# Nanobody substitutions against an McjB C-terminal domain protein

The starting design is a 118-residue nanobody that sets all three complementarity-determining regions (CDRs) against its target, the microcin J25-processing protein McjB C-terminal domain-containing protein from *Sandaracinus amylolyticus* (possibly one domain of it). All structures and binding effects here are computed by a model rather than measured.

Target sequence: MRYVALRIELAHRYRSDPLDALLTSLDGSSRRVPATREDVAEAIRLGERVARHWPVGSDTCLFRALARYALLHEAGHAPRFVMGIDEDDVAKGHAWVELAGVPFLEPRSPRFRRTLEHPPRA

Starting design: QVQLQESGGGLVQAGGSLRLSCAASGYTHSIYLIGWYRQAPGKEREFVAAIVFTGIILYADSVKGRFTISRDNAKNTVYLQMNSLKPEDTAVYYCAAVTPARFGIDYWGQGTQVTVSS

Predicted structure:
Amino acid sequence: MRYVALRIELAHRYRSDPLDALLTSLDGSSRRVPATREDVAEAIRLGERVARHWPVGSDTCLFRALARYALLHEAGHAPRFVMGIDEDDVAKGHAWVELAGVPFLEPRSPRFRRTLEHPPRA
Amino acid sequence: QVQLQESGGGLVQAGGSLRLSCAASGYTHSIYLIGWYRQAPGKEREFVAAIVFTGIILYADSVKGRFTISRDNAKNTVYLQMNSLKPEDTAVYYCAAVTPARFGIDYWGQGTQVTVSS
């Protein structure tokens, strides 16, 4: 399953690569599997359920957002990877993905001060 | 796998200045943010200042205009320039590192004492 393999690869790459280099490498991937937004969302939901039950390492918002970014990109969409920090506690934060400025598969709109966007805004 | 070492603390008269350093070693490319916290006797540890790896800087209201955080990427070192020091600034100052994998303080330094006399 692509999702699980991707999560294993991302966990491995994160230990060796800076985050900006990792995101840039996902942009340069030659893997293309065209799919609608809805089909990608269903594949991600399934993969995330599997990843919670499989011992594949950390199940954090960072790795979920990286996998969502990669799959949306491979499917021909234009995702934006976003990180932010909590307004009241700078040690706390969140990572997520947006499509056309809208958070993707987030239960509510993230309320964080943005500290990273990839790609950068023009 | 990250080690943080503070230095630069000491005794200084009110109105004086000190520069703290936090040298990071080990797996430093995973650091999202390096911050300074302080703890006075009998009080809870409080946020002072932080610098995000993207260059964004944050200060607690109590230190704005007096303290400046900066970074030397070649040395993996973050500095806290503390000017116009007050007796209320007396505390142990801790360097802390946050990684995005968990979004929480993953690493603390040992602390350096800053004492501001009247």
């Amino acid at each position: 399953m692509r999702y699980v393999a991707l999560r294993i690869e991302l966990a491995h790459r994160y230990r060796s690569d800076p985050l900006d280099a990792l995101l840039t490498s996902l942009d340069g991937s030659s893997r293309r599997v065209p799919a609608t937004r809805e089909d990608v969302a269903e594949a991600i939901r399934l993969g995330e359920r599997v990843a919670r039950h499989w011992p594949v390492g950390s199940d954090t918002c960072l790795f979920r957002a990286l996998a969502r970014y990669a799959l949306l990109h491979e499917a021909g969409h234009a995702p934006r990877f976003v990180m932010g920090i909590d307004e009241d506690d700078v040690a706390k934060g969140h990572a997520w993905v947006e499509l056309a400025g809208v958070p993707f598969l987030e239960p509510r709109s993230p309320r964080f001060r943005r500290t990273l966007e990839h790609p950068p805004r023009a | 796998q990250v080690q943080l070492q503070e230095s630069g603390g000491g005794l200084v008269q009110a109105g004086g200045s000190l520069r703290l350093s936090c040298a990071a070693s080990g797996y430093t490319h995973s650091i999202y943010l390096i911050g300074w916290y302080r703890q006075a006797p009998g009080k809870e540890r409080e946020f002072v200042a932080a610098i995000v790896f993207t260059g964004i800087i944050l200060y607690a209201d109590s230190v704005k205009g007096r303290f400046t955080i900066s970074r030397d990427n070649a040395k993996n070192t973050v500095y806290l320039q503390m000017n116009s020091l007050k007796p209320e600034d007396t505390a142990v100052y801790y360097c802390a590192a946050v990684t995005p994998a968990r979004f929480g303080i993953d690493y603390w330094g040992q602390g350096t004492q800053v004492t501001v006399s009247s």

Numbering is sequential along each chain, with no antibody scheme. CDR1 reaches from target Tyr14, Arg15 and Pro18 to strand residues Met83, Ile85 and Thr115. CDR2 covers target Thr115 and Leu116 and, with binder Leu33 and framework Phe47, surrounds target Val90. CDR3 lies across target Thr60 to Leu62, Met83 and the stretch from Ala91 to His94.

Each variant makes binder substitutions in the best design so far.

## 1. p.Leu58Phe and p.Pro100Met

Binder Leu58 rests on target Ile85 and Val90, and binder Pro100 on target Tyr14, Leu62 and Met83. The variant is a better predicted binder, and both substitutions are kept.

Phe58 adds target Arg113 to leucine's contacts, while Met100 lies against target Leu19 and Met83. The broad ring may cover the surface more fully, but the two effects cannot be separated here.

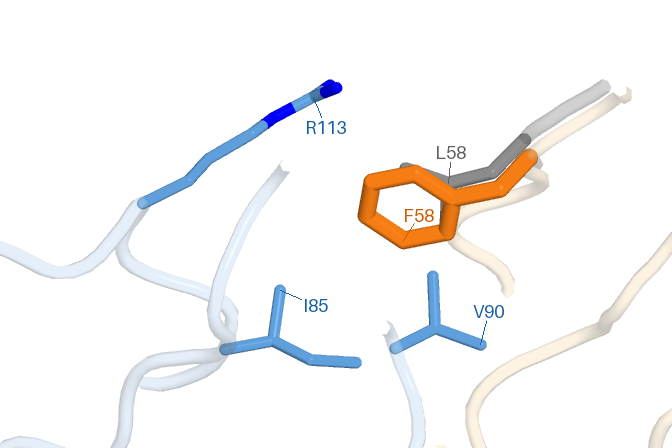
Binder p.Leu58Phe beside target Ile85, Val90 and Arg113, with the old side chain gray, the new one orange and target residues blue. Only one of the repeated predictions is pictured each time, with dashes for its possible hydrogen bonds; the discussion ignores those that don't recur across predictions.

## 2. p.Ile56Arg and p.Val98Ile

Binder Ile56 contacts target Thr115, and binder Val98 contacts target Ala91. Together the substitutions are predicted to weaken binding and are dropped.

Arg56 hydrogen-bonds to the backbone of target Arg114. Ile98 still meets target Ala91, but binder Gly104 loses its backbone hydrogen bond to that residue, perhaps because the extra bulk nudges CDR3.

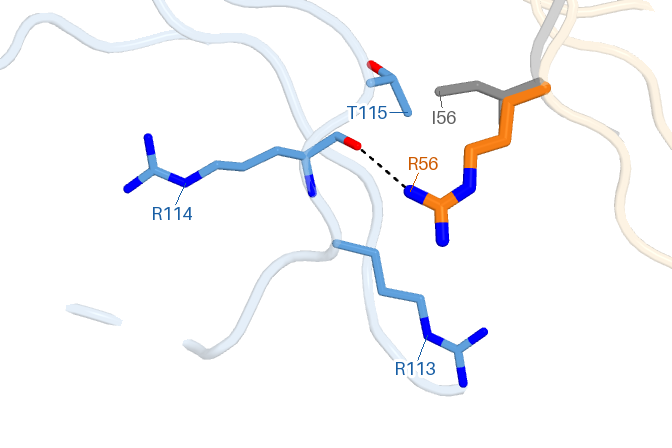
Binder p.Ile56Arg beside target Arg113, Arg114 and Thr115.

## 3. p.Tyr32Trp and p.Ala101Leu

Binder Tyr32 lies on target Met83, Ile85 and Thr115, hydrogen-bonding to the last. Binder Ala101 touches target Tyr14, and its backbone bonds to target Tyr14 and Thr60. This pair is inferior by the score and is set aside.

Trp32 keeps only target Met83 and Ile85, while Leu101 meets target Tyr14 and Phe63. Added nonpolar bulk apparently does not repay the hydrogen bonds lost at both sites.

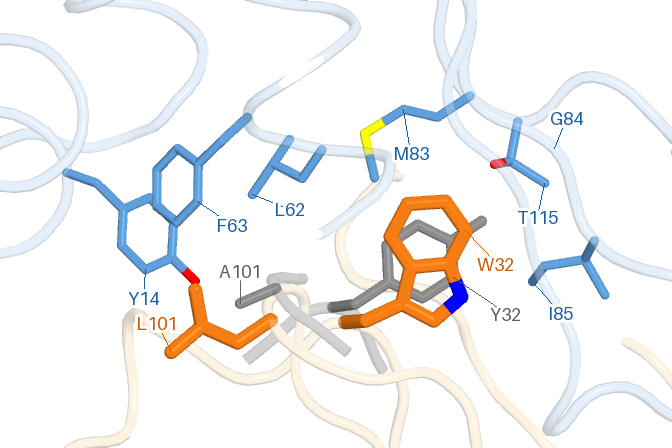
Binder p.Tyr32Trp and p.Ala101Leu among target Tyr14, Phe63, Met83, Ile85 and Thr115.

## 4. p.Tyr32Trp and p.Arg102Leu

Binder Tyr32 bridges target Met83, Ile85 and Thr115, whereas binder Arg102 has no consistent partner. The combination is predicted to be harmful and is not kept.

Trp32 touches all three target residues but lacks the hydrogen bond to Thr115, and Leu102 only grazes target Thr60. Both tryptophan variants point to a role for tyrosine's hydroxyl, though neither isolates it.

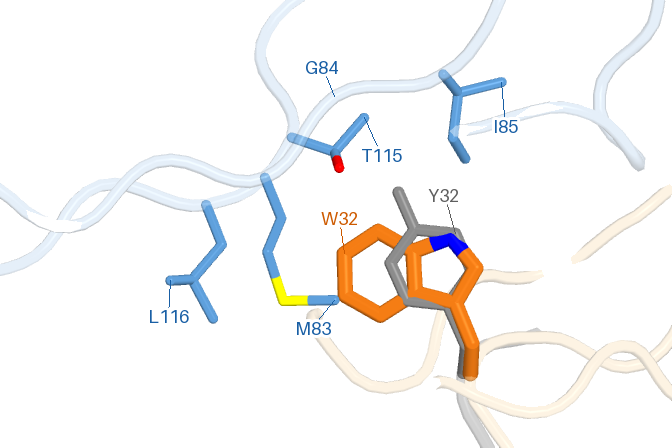
Binder p.Tyr32Trp with target Met83, Gly84, Ile85 and Thr115.

## 5. p.Ile57Thr and p.Met100Ala

Binder Ile57 makes no lasting contact, while binder Met100 touches target Leu19 and Met83. The pair is predicted to be tolerated, with about the same result, so the best design so far stands.

Thr57 brushes target Arg113, Ala100 meets target Tyr14, and binder His29 and Phe58 pick up target Ser16 and Thr115, respectively. Methionine's long side chain seems dispensable, although these gains could mask its loss.

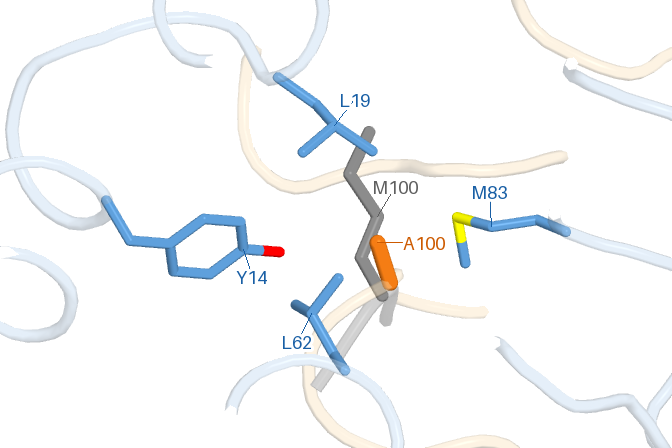
Binder p.Met100Ala among target Tyr14, Leu19, Leu62 and Met83.

## 6. p.Ser30Leu and p.Ile56Pro

Binder Ser30 just reaches target Tyr14, and binder Ile56 sits on target Thr115. Predicted to be advantageous as a pair, both substitutions carry forward.

Leu30 settles against target Tyr14, while Pro56 only skims target Arg113 and Thr115. Binder Thr54 gains packing against target Thr115, and binder Ala101 against target Phe63. Leucine suits an aromatic neighbor and proline may steady the CDR2 turn, so either could contribute.

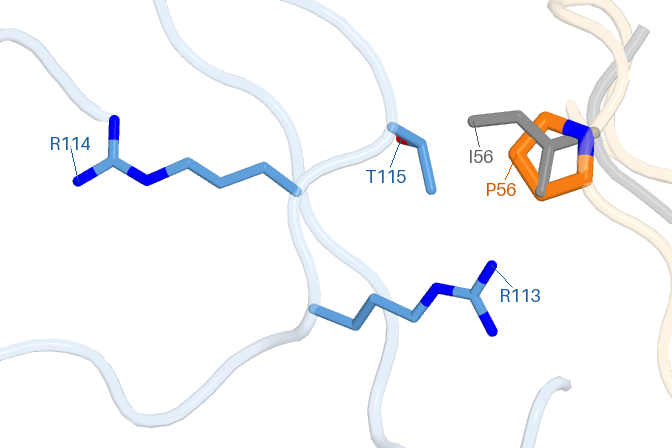
Binder p.Ile56Pro beside target Arg113, Arg114 and Thr115.

## 7. p.Leu33Phe

Binder Leu33 touches target Val90. Phenylalanine gives a poorer predicted binder, so leucine stays.

The ring spreads over target Ile85, Val90 and Ala91, but binder Tyr32 loses its contact with target Ile85. The larger residue probably gains its contacts by crowding its neighbor.

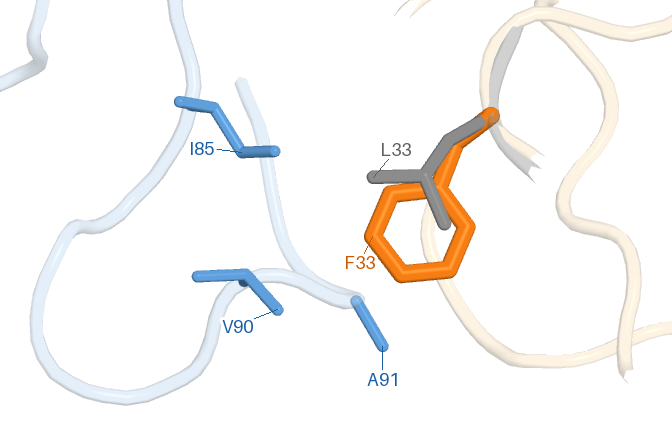
Binder p.Leu33Phe with target Ile85, Val90 and Ala91.

## 8. p.Ala50Thr and p.Val98Arg

Binder Ala50 lightly contacts target Val90, and binder Val98 rests on target Ala91. The variant is far inferior by the score and is discarded.

Thr50 meets target Val90 more fully, but Arg98 makes only glancing contacts with target Ile85 and Val90 to Gly93. Binder Met100 and Phe103 both lose target Met83. A long, charged side chain in this largely nonpolar spot may displace CDR3, though Thr50 could share responsibility.

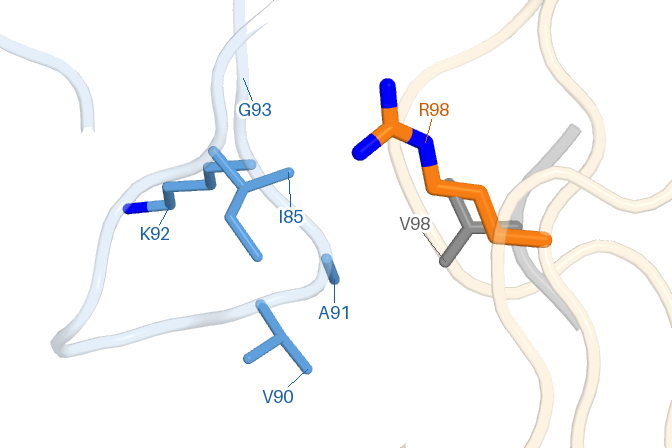
Binder p.Val98Arg near target Ile85 and Val90 to Gly93.

## 9. p.Phe58Asp

Binder Phe58 covers target Ile85, Val90 and Arg113. Aspartate is predicted to weaken binding and is not adopted.

Asp58 forms a salt bridge with target Arg113 and keeps Val90, but gives up Ile85. The backbone bond from binder Gly104 to target Ala91 also goes. Nonpolar coverage seems worth more here than a charge pair.

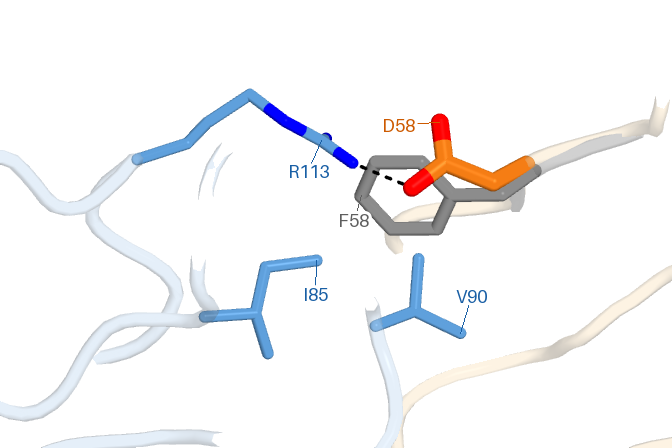
Binder p.Phe58Asp with target Ile85, Val90 and Arg113.

## 10. p.His29Phe and p.Val52Leu

Binder His29 hydrogen-bonds to the backbone of target Tyr14 and Arg15 and touches Pro18. Binder Val52 contacts target Thr115. The result is a much poorer predicted binder, and neither substitution is kept.

Phe29 lies along target Arg15 to Asp17, but its ring cannot make histidine's hydrogen bonds. Leu52 adds target Ile85, while binder Thr54 loses packing against target Thr115. Lost bonds, CDR2 crowding or both may be responsible.

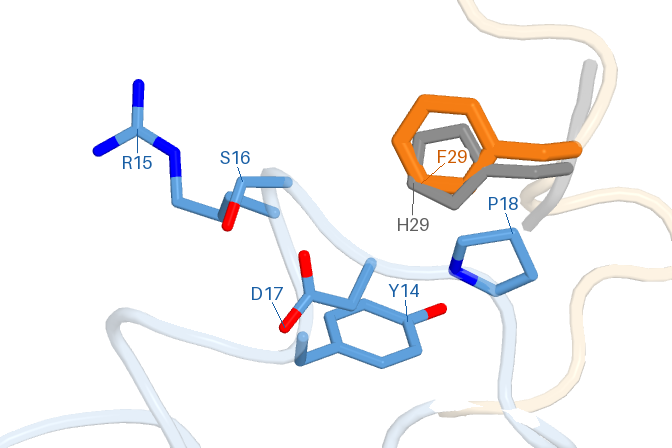
Binder p.His29Phe along target Tyr14 to Pro18.

## 11. p.Val98Leu

Binder Val98 sits against target Ala91. Leucine is predicted to be damaging, and valine remains.

Leu98 keeps that contact, but others fall away, including binder Met100 against target Met83 and the bond from binder His29 to target Tyr14. The site appears sized for valine, with even a modest extension shifting the nanobody.

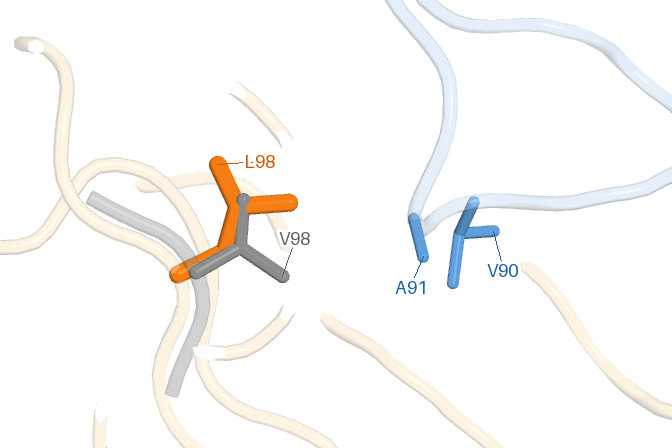
Binder p.Val98Leu beside target Val90 and Ala91.

## 12. p.Leu30His and p.Ile105Val

Binder Leu30 leans on target Tyr14, and binder Ile105 on target Ala91. By the score the pair is inferior, so it is left behind.

His30 still touches target Tyr14 and bonds to its backbone, but binder His29 loses its own bond there. The shorter Val105 scarcely reaches target Ala91. The variant seems to trade one hydrogen bond for another while loosening its packing.

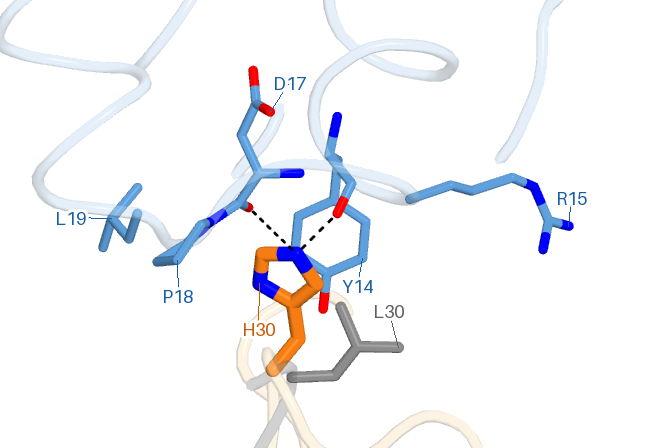
Binder p.Leu30His near target Tyr14, Arg15, Pro18 and Leu19.

## 13. p.Tyr32Gln

Binder Tyr32 lies on target Met83, Ile85 and Thr115, hydrogen-bonding to Thr115 and the Gly84 backbone. Glutamine is predicted to weaken binding greatly and is rejected.

Gln32 retains only target Met83. Although polar, this flexible side chain apparently cannot replace a ring that both covers the strands and positions a hydroxyl.

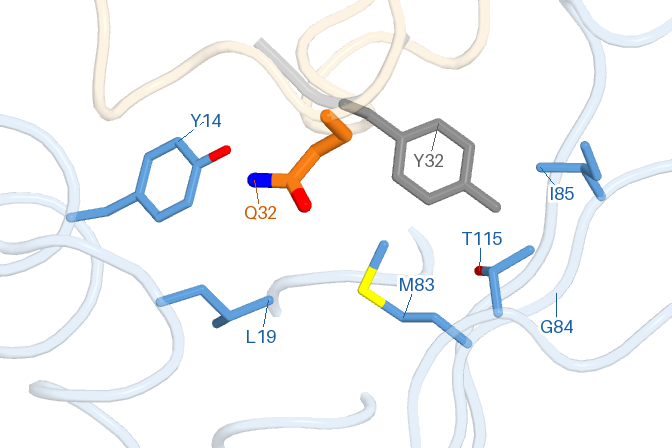
Binder p.Tyr32Gln with target Met83, Gly84, Ile85 and Thr115.

## 14. p.Phe103Leu

Binder Phe103 contacts target Cys61, Met83 and Lys92 to His94. Leucine is predicted to strengthen binding and joins the best design so far.

Leu103 fits against target Met83, Gly93, His94 and Ala95 and forms a backbone-to-backbone hydrogen bond with Gly93. The smaller side chain may let the main chains approach, outweighing the lost bond between binder Gly104 and target Ala91.

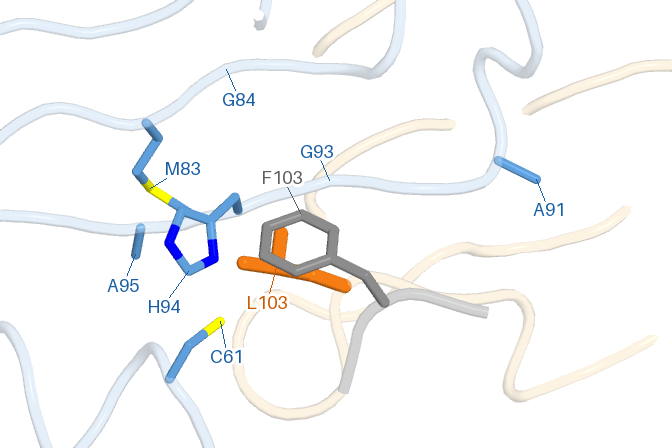
Binder p.Phe103Leu among target Cys61, Met83, Gly93, His94 and Ala95.

## 15. p.Ala101Phe and p.Leu103Thr

Binder Ala101 touches target Tyr14 and Phe63, with backbone bonds to Tyr14 and Thr60. Binder Leu103 meets target Met83 and Gly93 to Ala95. The pair is predicted to be very harmful and is dropped.

Phe101 contacts target Tyr14, Thr60, Leu62 and Phe63, while Thr103 touches only target Lys92. Both positions lose their backbone hydrogen bonds, suggesting that CDR3 no longer seats closely.

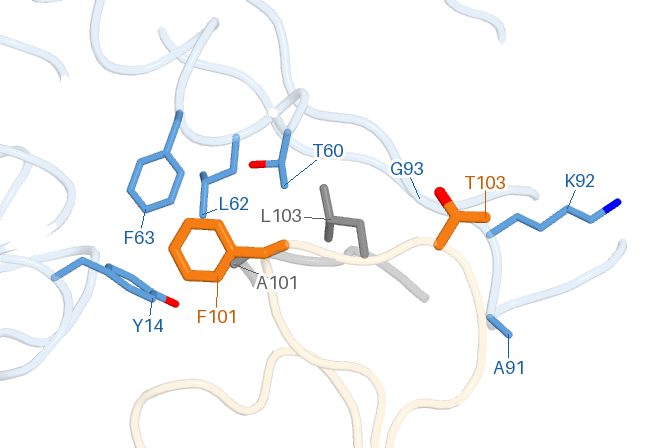
Binder p.Ala101Phe and p.Leu103Thr with target Tyr14, Thr60, Phe63, Lys92 and Gly93.

## 16. p.Val98Pro

Binder Val98, near the start of CDR3, contacts target Ala91. Proline makes a far poorer predicted binder and is not retained.

The model cannot place this variant reliably, so contacts offer no explanation. Proline restricts the backbone and lacks an amide hydrogen, which might distort the base of the loop.

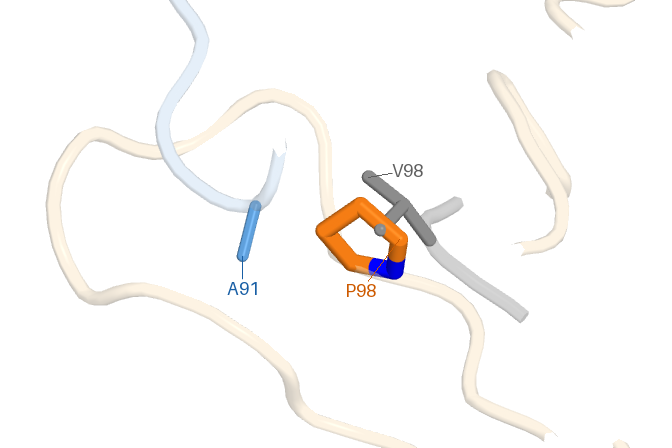
Binder p.Val98Pro beside target Ala91.

## 17. p.Thr54Ile and p.Leu103Phe

Binder Thr54 bonds to the backbone of target Thr115 and touches Leu116. Binder Leu103 lies against target Met83 and Gly93 to Ala95. This variant is markedly inferior by the score and goes no further.

Ile54, lacking a hydroxyl, disengages, and binder Phe53 loses target Leu116. Phe103 resumes its earlier contacts without the bond to target Gly93. Reversing variant 14 probably explains part of the drop, with a loosened CDR2 adding to it.

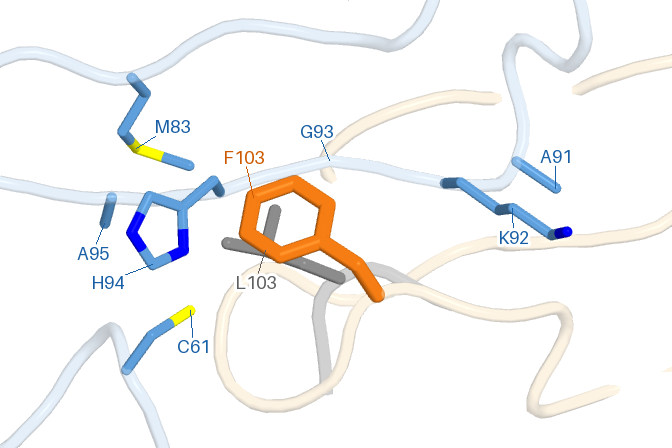
Binder p.Leu103Phe among target Cys61, Met83 and Lys92 to Ala95.

## 18. p.Ala101Leu and p.Leu103Phe

The backbone of binder Ala101 bonds to target Tyr14 and Thr60, and that of binder Leu103 to target Gly93. The substitutions are predicted to be severely damaging, and neither is adopted.

Leu101 touches target Tyr14 and Phe63, and Phe103 meets target Cys61, Met83, Gly93 and His94. Both lose their backbone bonds, a likely cost even though binder Gly104 regains its bond to target Ala91.

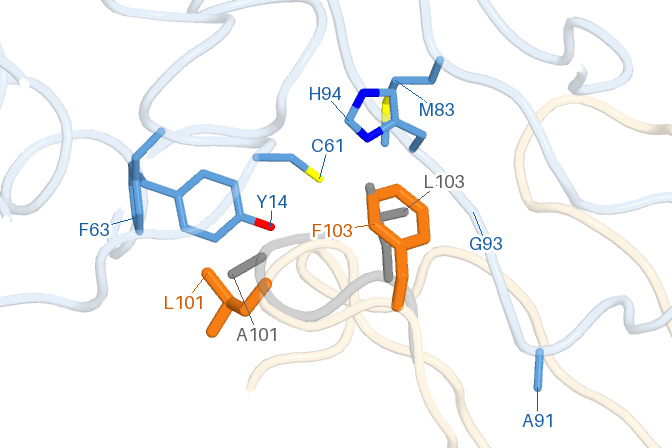
Binder p.Ala101Leu and p.Leu103Phe with target Tyr14, Phe63, Met83, Gly93 and His94.

## The final design

Variant 14 is the best overall, carrying p.Ser30Leu, p.Ile56Pro, p.Leu58Phe, p.Pro100Met and p.Phe103Leu. It is a far better predicted binder than the start, with a confidently modeled interface.

Final sequence: QVQLQESGGGLVQAGGSLRLSCAASGYTHLIYLIGWYRQAPGKEREFVAAIVFTGPIFYADSVKGRFTISRDNAKNTVYLQMNSLKPEDTAVYYCAAVTMARLGIDYWGQGTQVTVSS

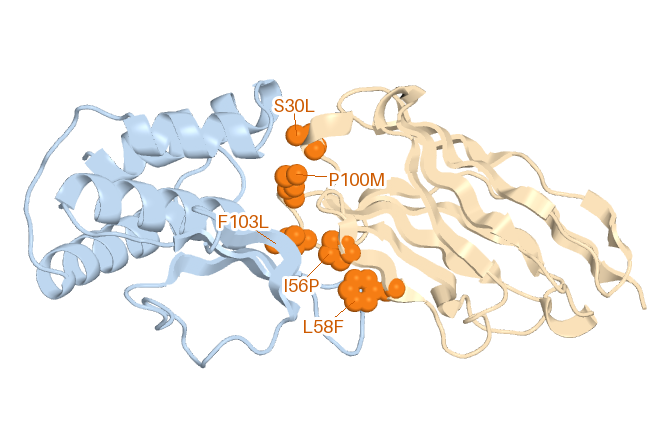
The whole final complex, with the target pale blue, the binder pale orange and side chains that differ from the start as orange spheres.

## What this target wants from a binder

The predictions favor well-fitted nonpolar side chains alongside hydrogen bonds to the target's backbone. Single substitutions give the clearest evidence. Binder position 32 favors tyrosine, with its ring on target Met83 and Ile85 and hydrogen bonds to Gly84 and Thr115. Position 98 favors compact valine against target Ala91, and position 103 favors leucine beside target Gly93. Around target Val90, binder Leu33 is preferred to phenylalanine, and binder Phe58 to aspartate.

Paired substitutions suggest, less firmly, keeping the binder's hydrogen-bonding His29 and Thr54, small Ala101, and nonpolar Leu30 and Ile105. Binder position 100 appears more permissive.

The predictions argue against extra bulk, charge or proline at binder position 98, large residues at 101, and replacing Tyr32. Above all, they disfavor new contacts that come at the cost of existing hydrogen bonds or a neighbor's packing unless, as with binder Leu103, the fit improves in return.